# Reading an Interface Swap by Swap: A Minibinder on SinR

## The target surface and the starting template

The binder covered a face of its target built from neighboring strands and the loops that join them. Much of that face was greasy, with aliphatic and aromatic side chains, but charged and polar groups were scattered through it, and the exposed strand backbone offered hydrogen bonds of its own. A good partner therefore had to supply both grease and well-placed polarity.

The target was the HTH-type transcriptional regulator SinR from Burkholderiales, possibly only one domain of it. Everything below, from the structures to the verdicts on binding, was computed; nothing was measured at the bench.

Target sequence: MRGALPLQLVEVQFLAGERVAYDTGARENEVWQQIWVIDGTIEVTLGNVAWRLDTGDCLAMRLDQPIGFHNPTPATARYLVGLVTLPFVAARRTP

Starting template, the 94-residue minibinder: MEEMEKEDVPEFLREVIKKGESGEVEVIYDEDEDGDLHDFAVDLAAYLAVELGLRARITPVNNRRNKMAIIRFATPNGKEITLIIRFRRRRRRR

Backbone model:
Amino acid sequence: MRGALPLQLVEVQFLAGERVAYDTGARENEVWQQIWVIDGTIEVTLGNVAWRLDTGDCLAMRLDQPIGFHNPTPATARYLVGLVTLPFVAARRTP
Amino acid sequence: MEEMEKEDVPEFLREVIKKGESGEVEVIYDEDEDGDLHDFAVDLAAYLAVELGLRARITPVNNRRNKMAIIRFATPNGKEITLIIRFRRRRRRR
Repeated sequence: MRGALPLQLVEVQFLAGERVAYDTGARENEVWQQIWVIDGTIEVTLGNVAWRLDTGDCLAMRLDQPIGFHNPTPATARYLVGLVTLPFVAARRTP
Repeated sequence: MEEMEKEDVPEFLREVIKKGESGEVEVIYDEDEDGDLHDFAVDLAAYLAVELGLRARITPVNNRRNKMAIIRFATPNGKEITLIIRFRRRRRRR
């Protein structure tokens, strides 16, 4: 479903107290994710390692382990998610 | 609520935006084919944002009663289009 662009960007509005986990263990390609917090706080767990990201913080990670998100605050968190899939095999060199 | 395949969503959104309407539709989701619900939702929203030139906003929901994601687009006319992706129990088969 991905278009011609290697980078995908989306804004997430993550509700207060919410927790979401993603199962990334079955990915066929190498996928990298970047997170940039626009407002609020989001806790990110990759495997057994956790980070707390506040407004203006950025985190990059490879999606090769289960990843979790948690908003431990009473306010909605807003952040950008960028995704890049590697290797990027584009048809741009195909005559 | 109407349901549609993810492949049909771009045309649906273009038509709704062209008509200056708001809308709400459920995107058909199959865990076995589409993978994790919230990851699927992010991928879909990011794809559609580029296709439509619109900001996509996602609200993931995961509580005892609901596993779903809500994707919203603000239209040029100040309306809103909502896509809902939800985890469903067995859908009725023919």

Two parts of the binder did most of the work. Helix 2 laid His38 against the target's Val20 and Tyr22, Ala46 against Gln8, and Val50 against Leu5, while Asp43 formed a salt bridge with Arg2. Strand 3 ran beside a target strand: Ile58 paired backbone to backbone with Glu11 and Gln13, and Pro60 rested on Val12, Phe14 and Val20. Each variant below changed the best template so far. Its swaps come first, so there is time to guess before reading on.

## Helix 2 and the pairing strand

The first variant put phenylalanine in place of His38 and aspartate in place of Leu44, both on helix 2. His38 lay against the target's Val20 and Tyr22, and Leu44 against its Met1. The variant came out far behind in the prediction, so the template stayed as it was. Neither new side chain could be placed reliably. A likely contributor was the charge of Asp44, a poor match for greasy Met1, but the pair does not show which swap did the harm.

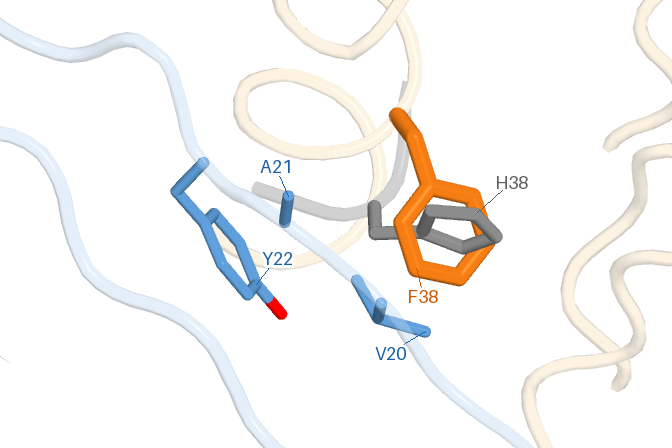
Close-up of phenylalanine in place of His38, with the target's Val20, Ala21 and Tyr22; the old side chain is gray, the new one orange and the target's residues blue. Each close-up shows one of several predicted models, with close polar atoms joined by dashes; the text counts only contacts that most of the models share.

Next came serine in place of Ala46 on helix 2 and tyrosine in place of Arg57 on strand 3. Ala46 had rested on the target's Gln8, and Arg57 on Glu11 and Gln13. The prediction put this variant level with the template, which was kept. Ser46 stayed against Gln8 and added a hydrogen bond to it, while Tyr57 covered the same two residues as the arginine. Elsewhere, the binder's Thr59 and Arg72 gained hydrogen bonds to Gln13. Serine is small and polar, which probably let it fit where alanine had been.

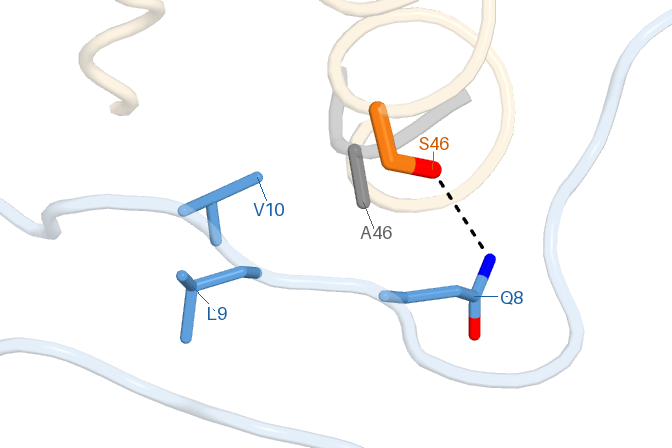
Close-up of serine in place of Ala46, with the target's Gln8, Leu9 and Val10.

Another variant carried glutamine in place of Asp43 on helix 2 and methionine in place of Arg55 in the loop before strand 3. Asp43 held the salt bridge with the target's Arg2; Arg55 only grazed Glu11. This pair was expected to reduce affinity by a large margin, and it was not carried forward. The model gave no trustworthy position for either new residue. Both swaps removed a charge that had an opposite charge nearby, which may have mattered, though their effects cannot be separated.

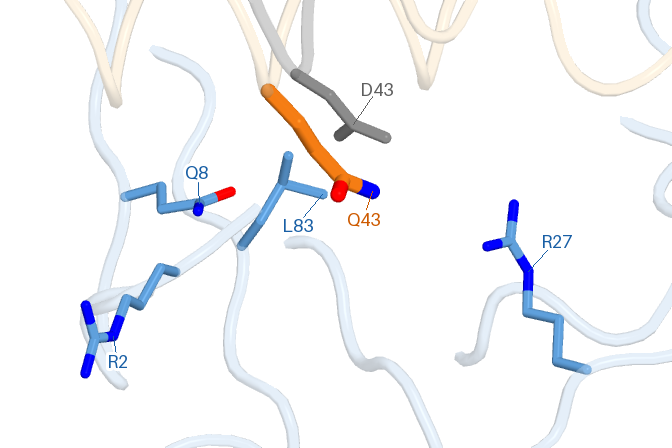
Close-up of glutamine in place of Asp43, with the target's Arg2, Gln8, Arg27 and Leu83.

A single swap followed: arginine in place of Val50 on helix 2, where the valine had rested on the target's Leu5. It fell far behind in the prediction, and the template did not change. Arg50 had no dependable placement. Here the swap stood alone, so the loss belonged to it; a long, charged side chain was probably a poor substitute for a small greasy one beside a leucine.

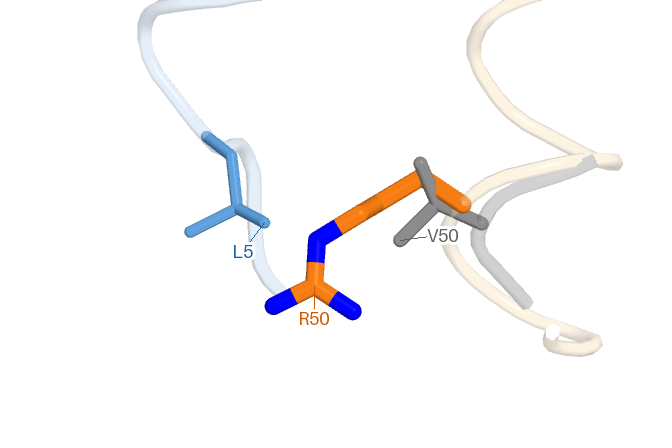
Close-up of arginine in place of Val50, with the target's Leu5.

The following variant placed asparagine at Ala49 on helix 2 and valine at Ile58 on strand 3. Ala49 had no steady contact with the target. Ile58 packed against Val10 and shared backbone hydrogen bonds with Glu11 and Gln13. This variant came out ahead, and both swaps went into the new template. The Asn49 side chain now hydrogen-bonded to the backbone of Leu9, while Val58 kept every contact of the isoleucine. The pose also shifted: the binder's Ala45 reached Val10, while Lys6 and Tyr47 left Met1 and Asp43 lost its salt bridge. The new polar contact at Asn49 may have helped, but the credit stays with the pair.

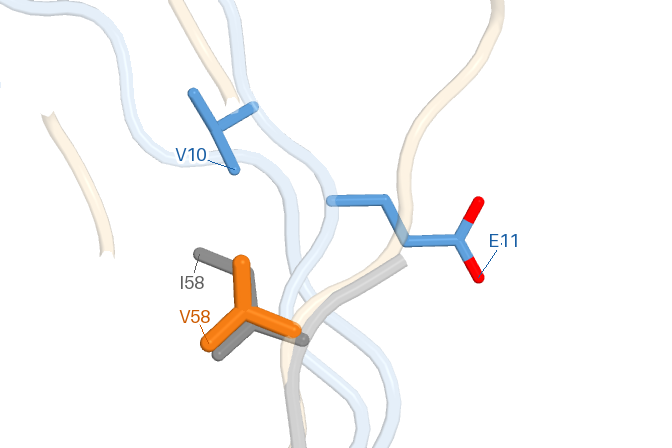
Close-up of valine in place of Ile58, with the target's Val10 and Glu11.

## The loop at Gly35, the helix face and Pro60

On this new template, serine replaced Gly35 in the loop before helix 2, and threonine replaced Asn62 on strand 3. Gly35 made only light contact with the target's Tyr22 and Asp23. Asn62 hydrogen-bonded to Glu18 through its backbone and lay against Val20. The variant was expected to reduce affinity, and the template was retained. Yet it had gained contacts: the Ser35 side chain bonded to the backbone of Gly25, its backbone bonded to Arg27, and the Thr62 side chain reached the backbone of Arg19 while the bond to Glu18 survived. Thr59 also packed on Gln13. The contacts do not explain the result.

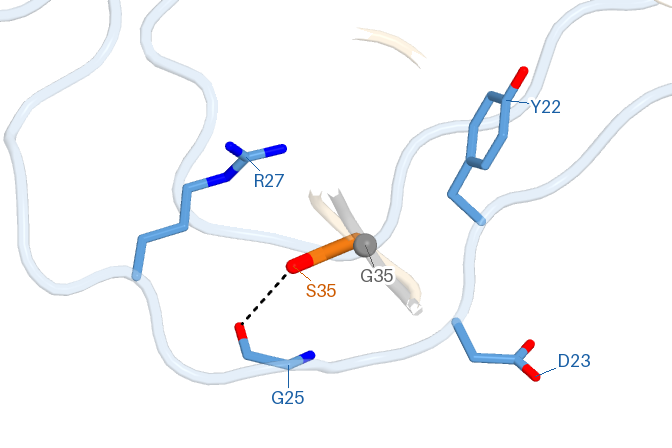
Close-up of serine in place of Gly35, with the old binder laid onto the new pose and the target's Tyr22, Asp23, Gly25 and Arg27.

Position 50 returned with glutamate in place of Val50, alongside serine in place of Arg72 on strand 4. In this template Val50 hydrogen-bonded to the target's Arg2 through its backbone, and Arg72 lightly touched Gln13. The prediction placed the variant far behind, so neither swap was kept. The pose shifted, Glu50 came to rest on Leu5, and Ser72 had no steady contact. A charged group beside a leucine was again a plausible problem, though the loss of Arg72 may have contributed.

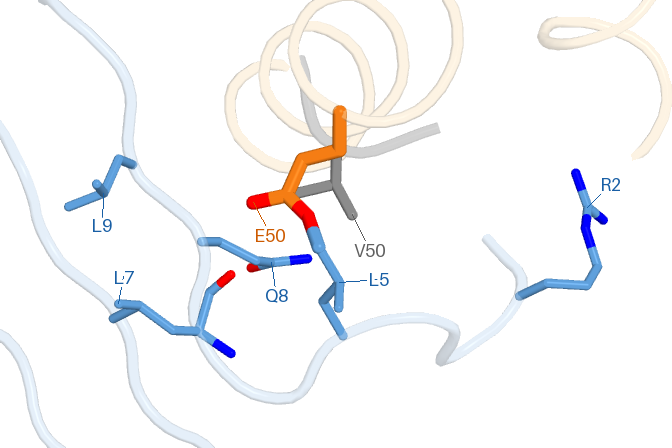
Close-up of glutamate in place of Val50, with the target's Arg2, Leu5, Leu7, Gln8 and Leu9.

Then asparagine alone took the place of Asp43, which by now made only slight contact with the target's Gln8 and Leu83. Affinity was predicted to be essentially unchanged, and the template stayed. Asn43 had no steady contact, while the binder's Asn62 gained a side-chain hydrogen bond to the backbone of Arg19. With no salt bridge left at position 43, its negative charge probably had little to lose.

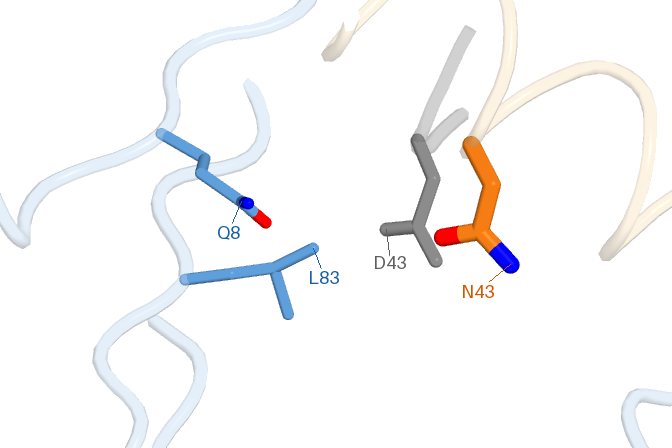
Close-up of asparagine in place of Asp43, with the target's Gln8 and Leu83.

The next pair was histidine in place of Ala56, in the loop before strand 3, and isoleucine in place of Pro60, on the strand itself. Ala56 brushed the target's Val10 and Glu11; Pro60 packed on Val12, Phe14 and Val20. The variant came out far behind, leaving the template untouched. Neither residue could be located with confidence. Histidine is much larger than alanine, so crowding is one possible reason, but nothing here separates the two swaps.

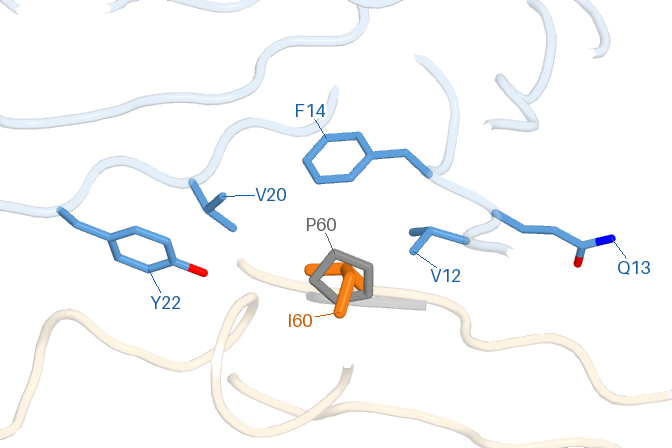
Close-up of isoleucine in place of Pro60, with the target's Val12, Gln13, Phe14, Val20 and Tyr22.

## Position 38 and the Glu51 end of helix 2

Phenylalanine came back at His38, this time with valine in place of Ile81 on strand 5. His38 was resting on the target's Tyr22, and Ile81 touched nothing steadily. This variant was expected to enhance affinity, and the pair was carried into a new template. Phe38 packed on both Val20 and Tyr22, while Val81 still made no contact. As the pose shifted, the binder's Pro10 and Tyr47 reached Met1 and Asp43 hydrogen-bonded to Gln8, although Val42 left Val10. An aromatic, greasy ring plausibly suited Val20 and Tyr22 better than histidine, but the gain belongs to the pair.

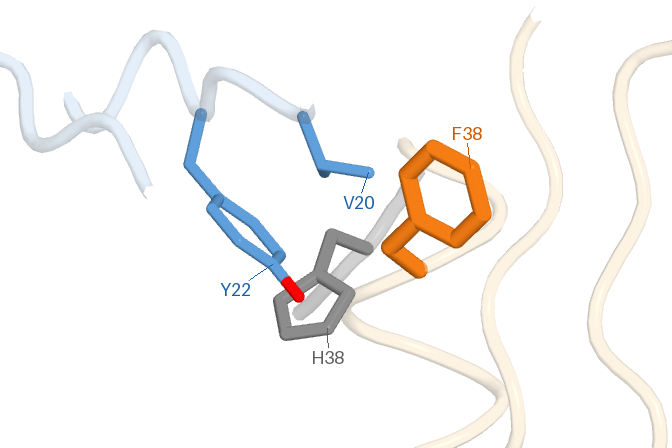
Close-up of phenylalanine in place of His38, with the target's Val20 and Tyr22.

Glycine in place of Leu44 and isoleucine in place of Glu51, both on helix 2, made up the next variant. Leu44 packed on the target's Met1. Glu51 packed on Gly3 and Leu5, and its side chain hydrogen-bonded to the backbone of Ala4 and Leu5. The result was a large predicted loss, and the template held. Gly44 touched nothing steadily and Ile51 only skimmed Gly3. Pro10 and Tyr47 also lost their contacts with Met1, and Tyr47 its contact with Gly3, though Val42 regained Val10. Isoleucine's side chain cannot hydrogen-bond, a probable part of the cost.

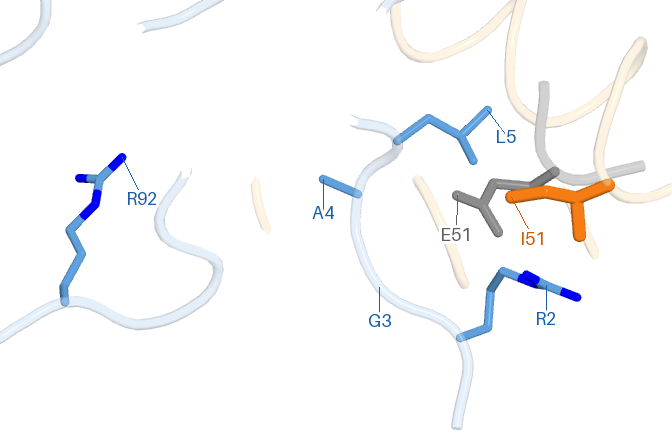
Close-up of isoleucine in place of Glu51, with the target's Arg2, Gly3, Ala4, Leu5 and Arg92.

Proline then replaced Glu51 by itself, with the same packing and hydrogen bonds at stake. The variant came out behind in the prediction and was not adopted. Pro51 had no steady contact. New contacts appeared elsewhere: Gly35 paired backbone to backbone with the target's Asp23, Val42 packed on Val10, and the Thr59 side chain bonded to the backbone of Gln13. These evidently did not make up for the change, perhaps because proline's side chain could not replace the acid's hydrogen bonds.

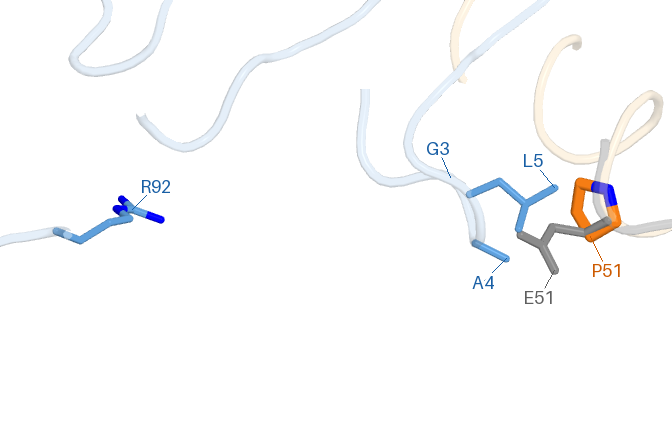
Close-up of proline in place of Glu51, with the target's Gly3, Ala4, Leu5 and Arg92.

The next variant paired histidine in place of Leu13 on helix 1 with valine in place of Thr59 on strand 3. Leu13 packed on the target's Met1, and Thr59 on Leu15. Predicted affinity dropped sharply, so the template remained. The model could not settle either new side chain. Histidine is more polar than leucine and may have suited Met1 less well, but the joint result leaves each swap's share unknown.

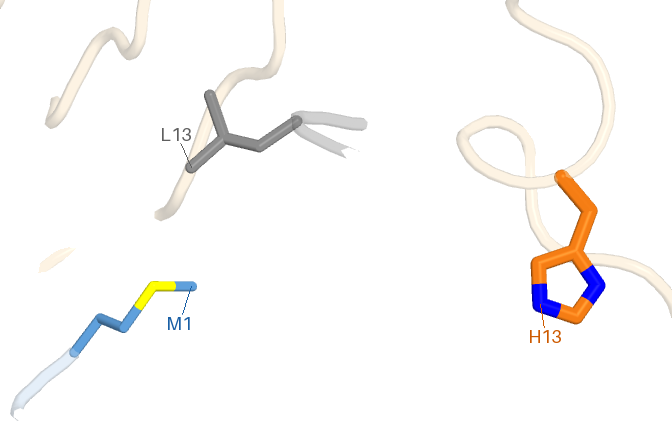
Close-up of histidine in place of Leu13, with the variant laid onto the earlier design's pose and the target's Met1.

Position 51 was changed once more, to phenylalanine, again setting the glutamate's contacts with Gly3, Ala4 and Leu5 at risk. The prediction put this variant behind, and Glu51 stayed. Phe51 found no steady partner. Asp36 gained a side-chain hydrogen bond to the backbone of Asp23 and Val42 returned to Val10, while Pro10 and Tyr47 let go of Met1 and Tyr47 also left Gly3. Like isoleucine and proline, phenylalanine has no side-chain group to replace the lost hydrogen bonds, which probably counted against it.

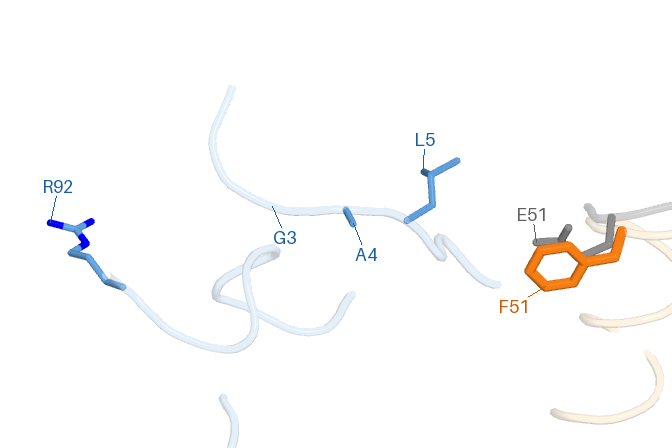
Close-up of phenylalanine in place of Glu51, with the target's Gly3, Ala4, Leu5 and Arg92.

## The loop leading into helix 2

Proline replaced Glu33, a loop residue with no steady contact with the target. This lone swap came out ahead and became part of the template. Pro33 touched nothing either, so any benefit was indirect. Around it, the binder's Asp36 packed on Tyr22, and Phe38 moved from Tyr22 to Val12 and Phe14; Asp43 lost its hydrogen bond to Gln8, and Tyr47 its contact with Met1. The greasy surroundings gained by Phe38 may be part of the reason.

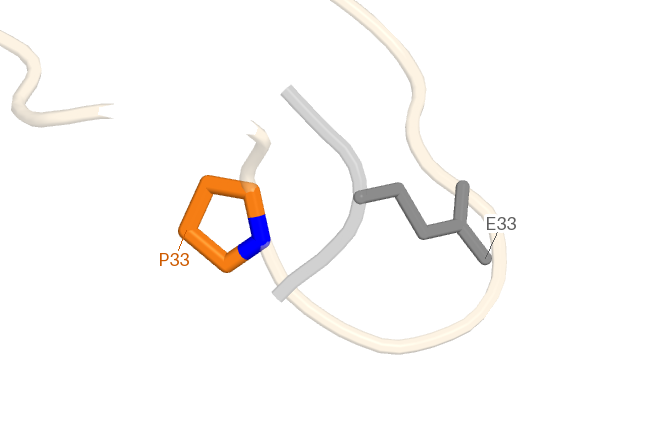
Close-up of proline in place of Glu33, with the old binder laid onto the new pose and no target residue close enough to be drawn.

The same loop then took glycine in place of Asp34, together with arginine in place of Val50. Asp34 had no steady contact, and Val50 was packing on the target's Gln8. The pair was expected to reduce affinity, and the template was left alone. Gly34 came only lightly near Ala21, and Arg50 still packed on Gln8. The binder's Arg55, however, lost its salt bridge with Glu11, a loss of paired charge that may explain some of the drop.

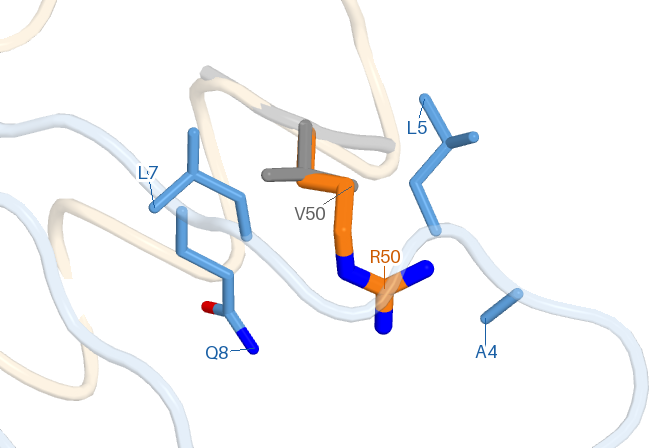
Close-up of arginine in place of Val50, with the target's Ala4, Leu5, Leu7 and Gln8.

## The middle of helix 2

Lysine went in alone for Asn49, whose side chain hydrogen-bonded to the backbone of the target's Leu9. This variant landed far behind in the prediction, and the asparagine was kept. Lys49 had no reliable placement. Lysine is longer and carries a positive charge, so it probably could not stand in for the compact, neutral asparagine.

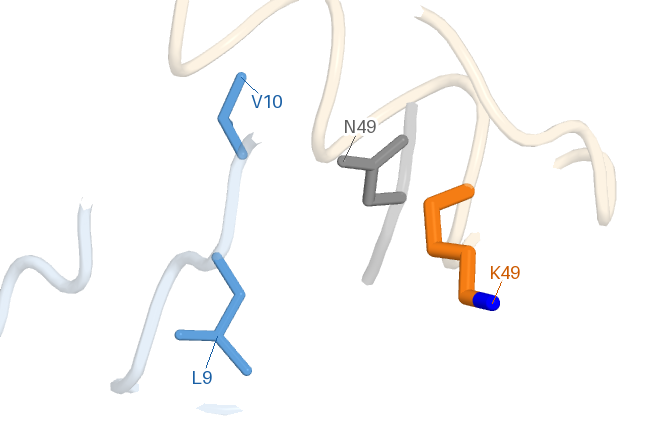
Close-up of lysine in place of Asn49, with the target's Leu9 and Val10.

In the last variant, alanine replaced Asp36 in the loop and phenylalanine replaced Ala46 on helix 2. Asp36 packed on the target's Tyr22, and Ala46 on Gln8. The pair came out far behind, so the template stood. Ala36 lost its contact, whereas Phe46 spread over Gln8, Leu9, Val10 and Leu83. More contact did not bring a better prediction; the ring's bulk may have been too much for a site that had held alanine.

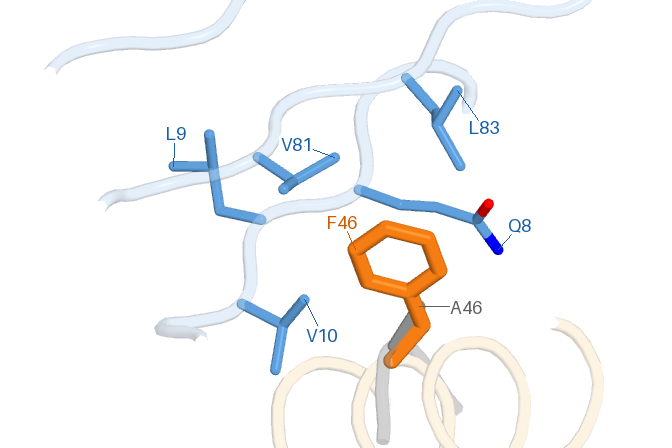
Close-up of phenylalanine in place of Ala46, with the target's Gln8, Leu9, Val10, Val81 and Leu83.

The best design was therefore the template that included proline at position 33, with Phe38, Asn49, Val58 and Val81 from the earlier gains. It was predicted to bind far better than the starting design.

Final design: MEEMEKEDVPEFLREVIKKGESGEVEVIYDEDPDGDLFDFAVDLAAYLNVELGLRARVTPVNNRRNKMAIIRFATPNGKEVTLIIRFRRRRRRR

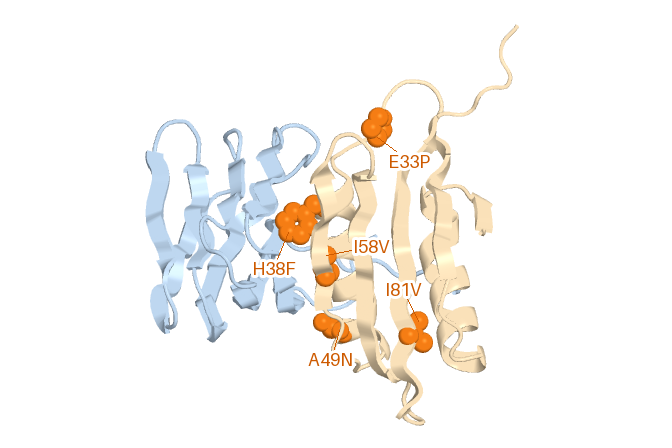
The whole final complex, with the target pale blue, the binder pale orange and the side chains that differ from the start shown as orange spheres.

## What this target wants from a binder

The predictions favored a greasy, aromatic residue at position 38. In the final model, Phe38 packed on the target's Val12, Phe14, Val20 and Phe69. The same swap appeared in one losing pair and one winning pair, so its own effect remains unproven.

Along helix 2, they favored small side chains at 46, a compact polar one at 49 and a small greasy one at 50. Lysine failed alone at 49, though asparagine's advantage over alanine was never isolated. Every charged swap at 50 lost, once with no other change. Glu51 was worth keeping in the templates where it was tested, although its contacts were not among those of the final model.

Strand 3 carried the backbone pairing at Val58 with Glu11 and Gln13, and Pro60 covered Phe14 and Val20. Nearby, Arg55 suited the acidic Glu11, despite sitting close to the like-charged Arg78. Asn62 bonded to Glu18 and Arg19. The swaps at 55, 60 and 62 were tried only in pairs, so the case for those residues is suggestive.

Proline at 33 showed that a residue without target contacts can still matter to the prediction. What the predictions advise against is charge at position 50, loss of the acid at 51, and the assumption that more contacts must mean tighter binding.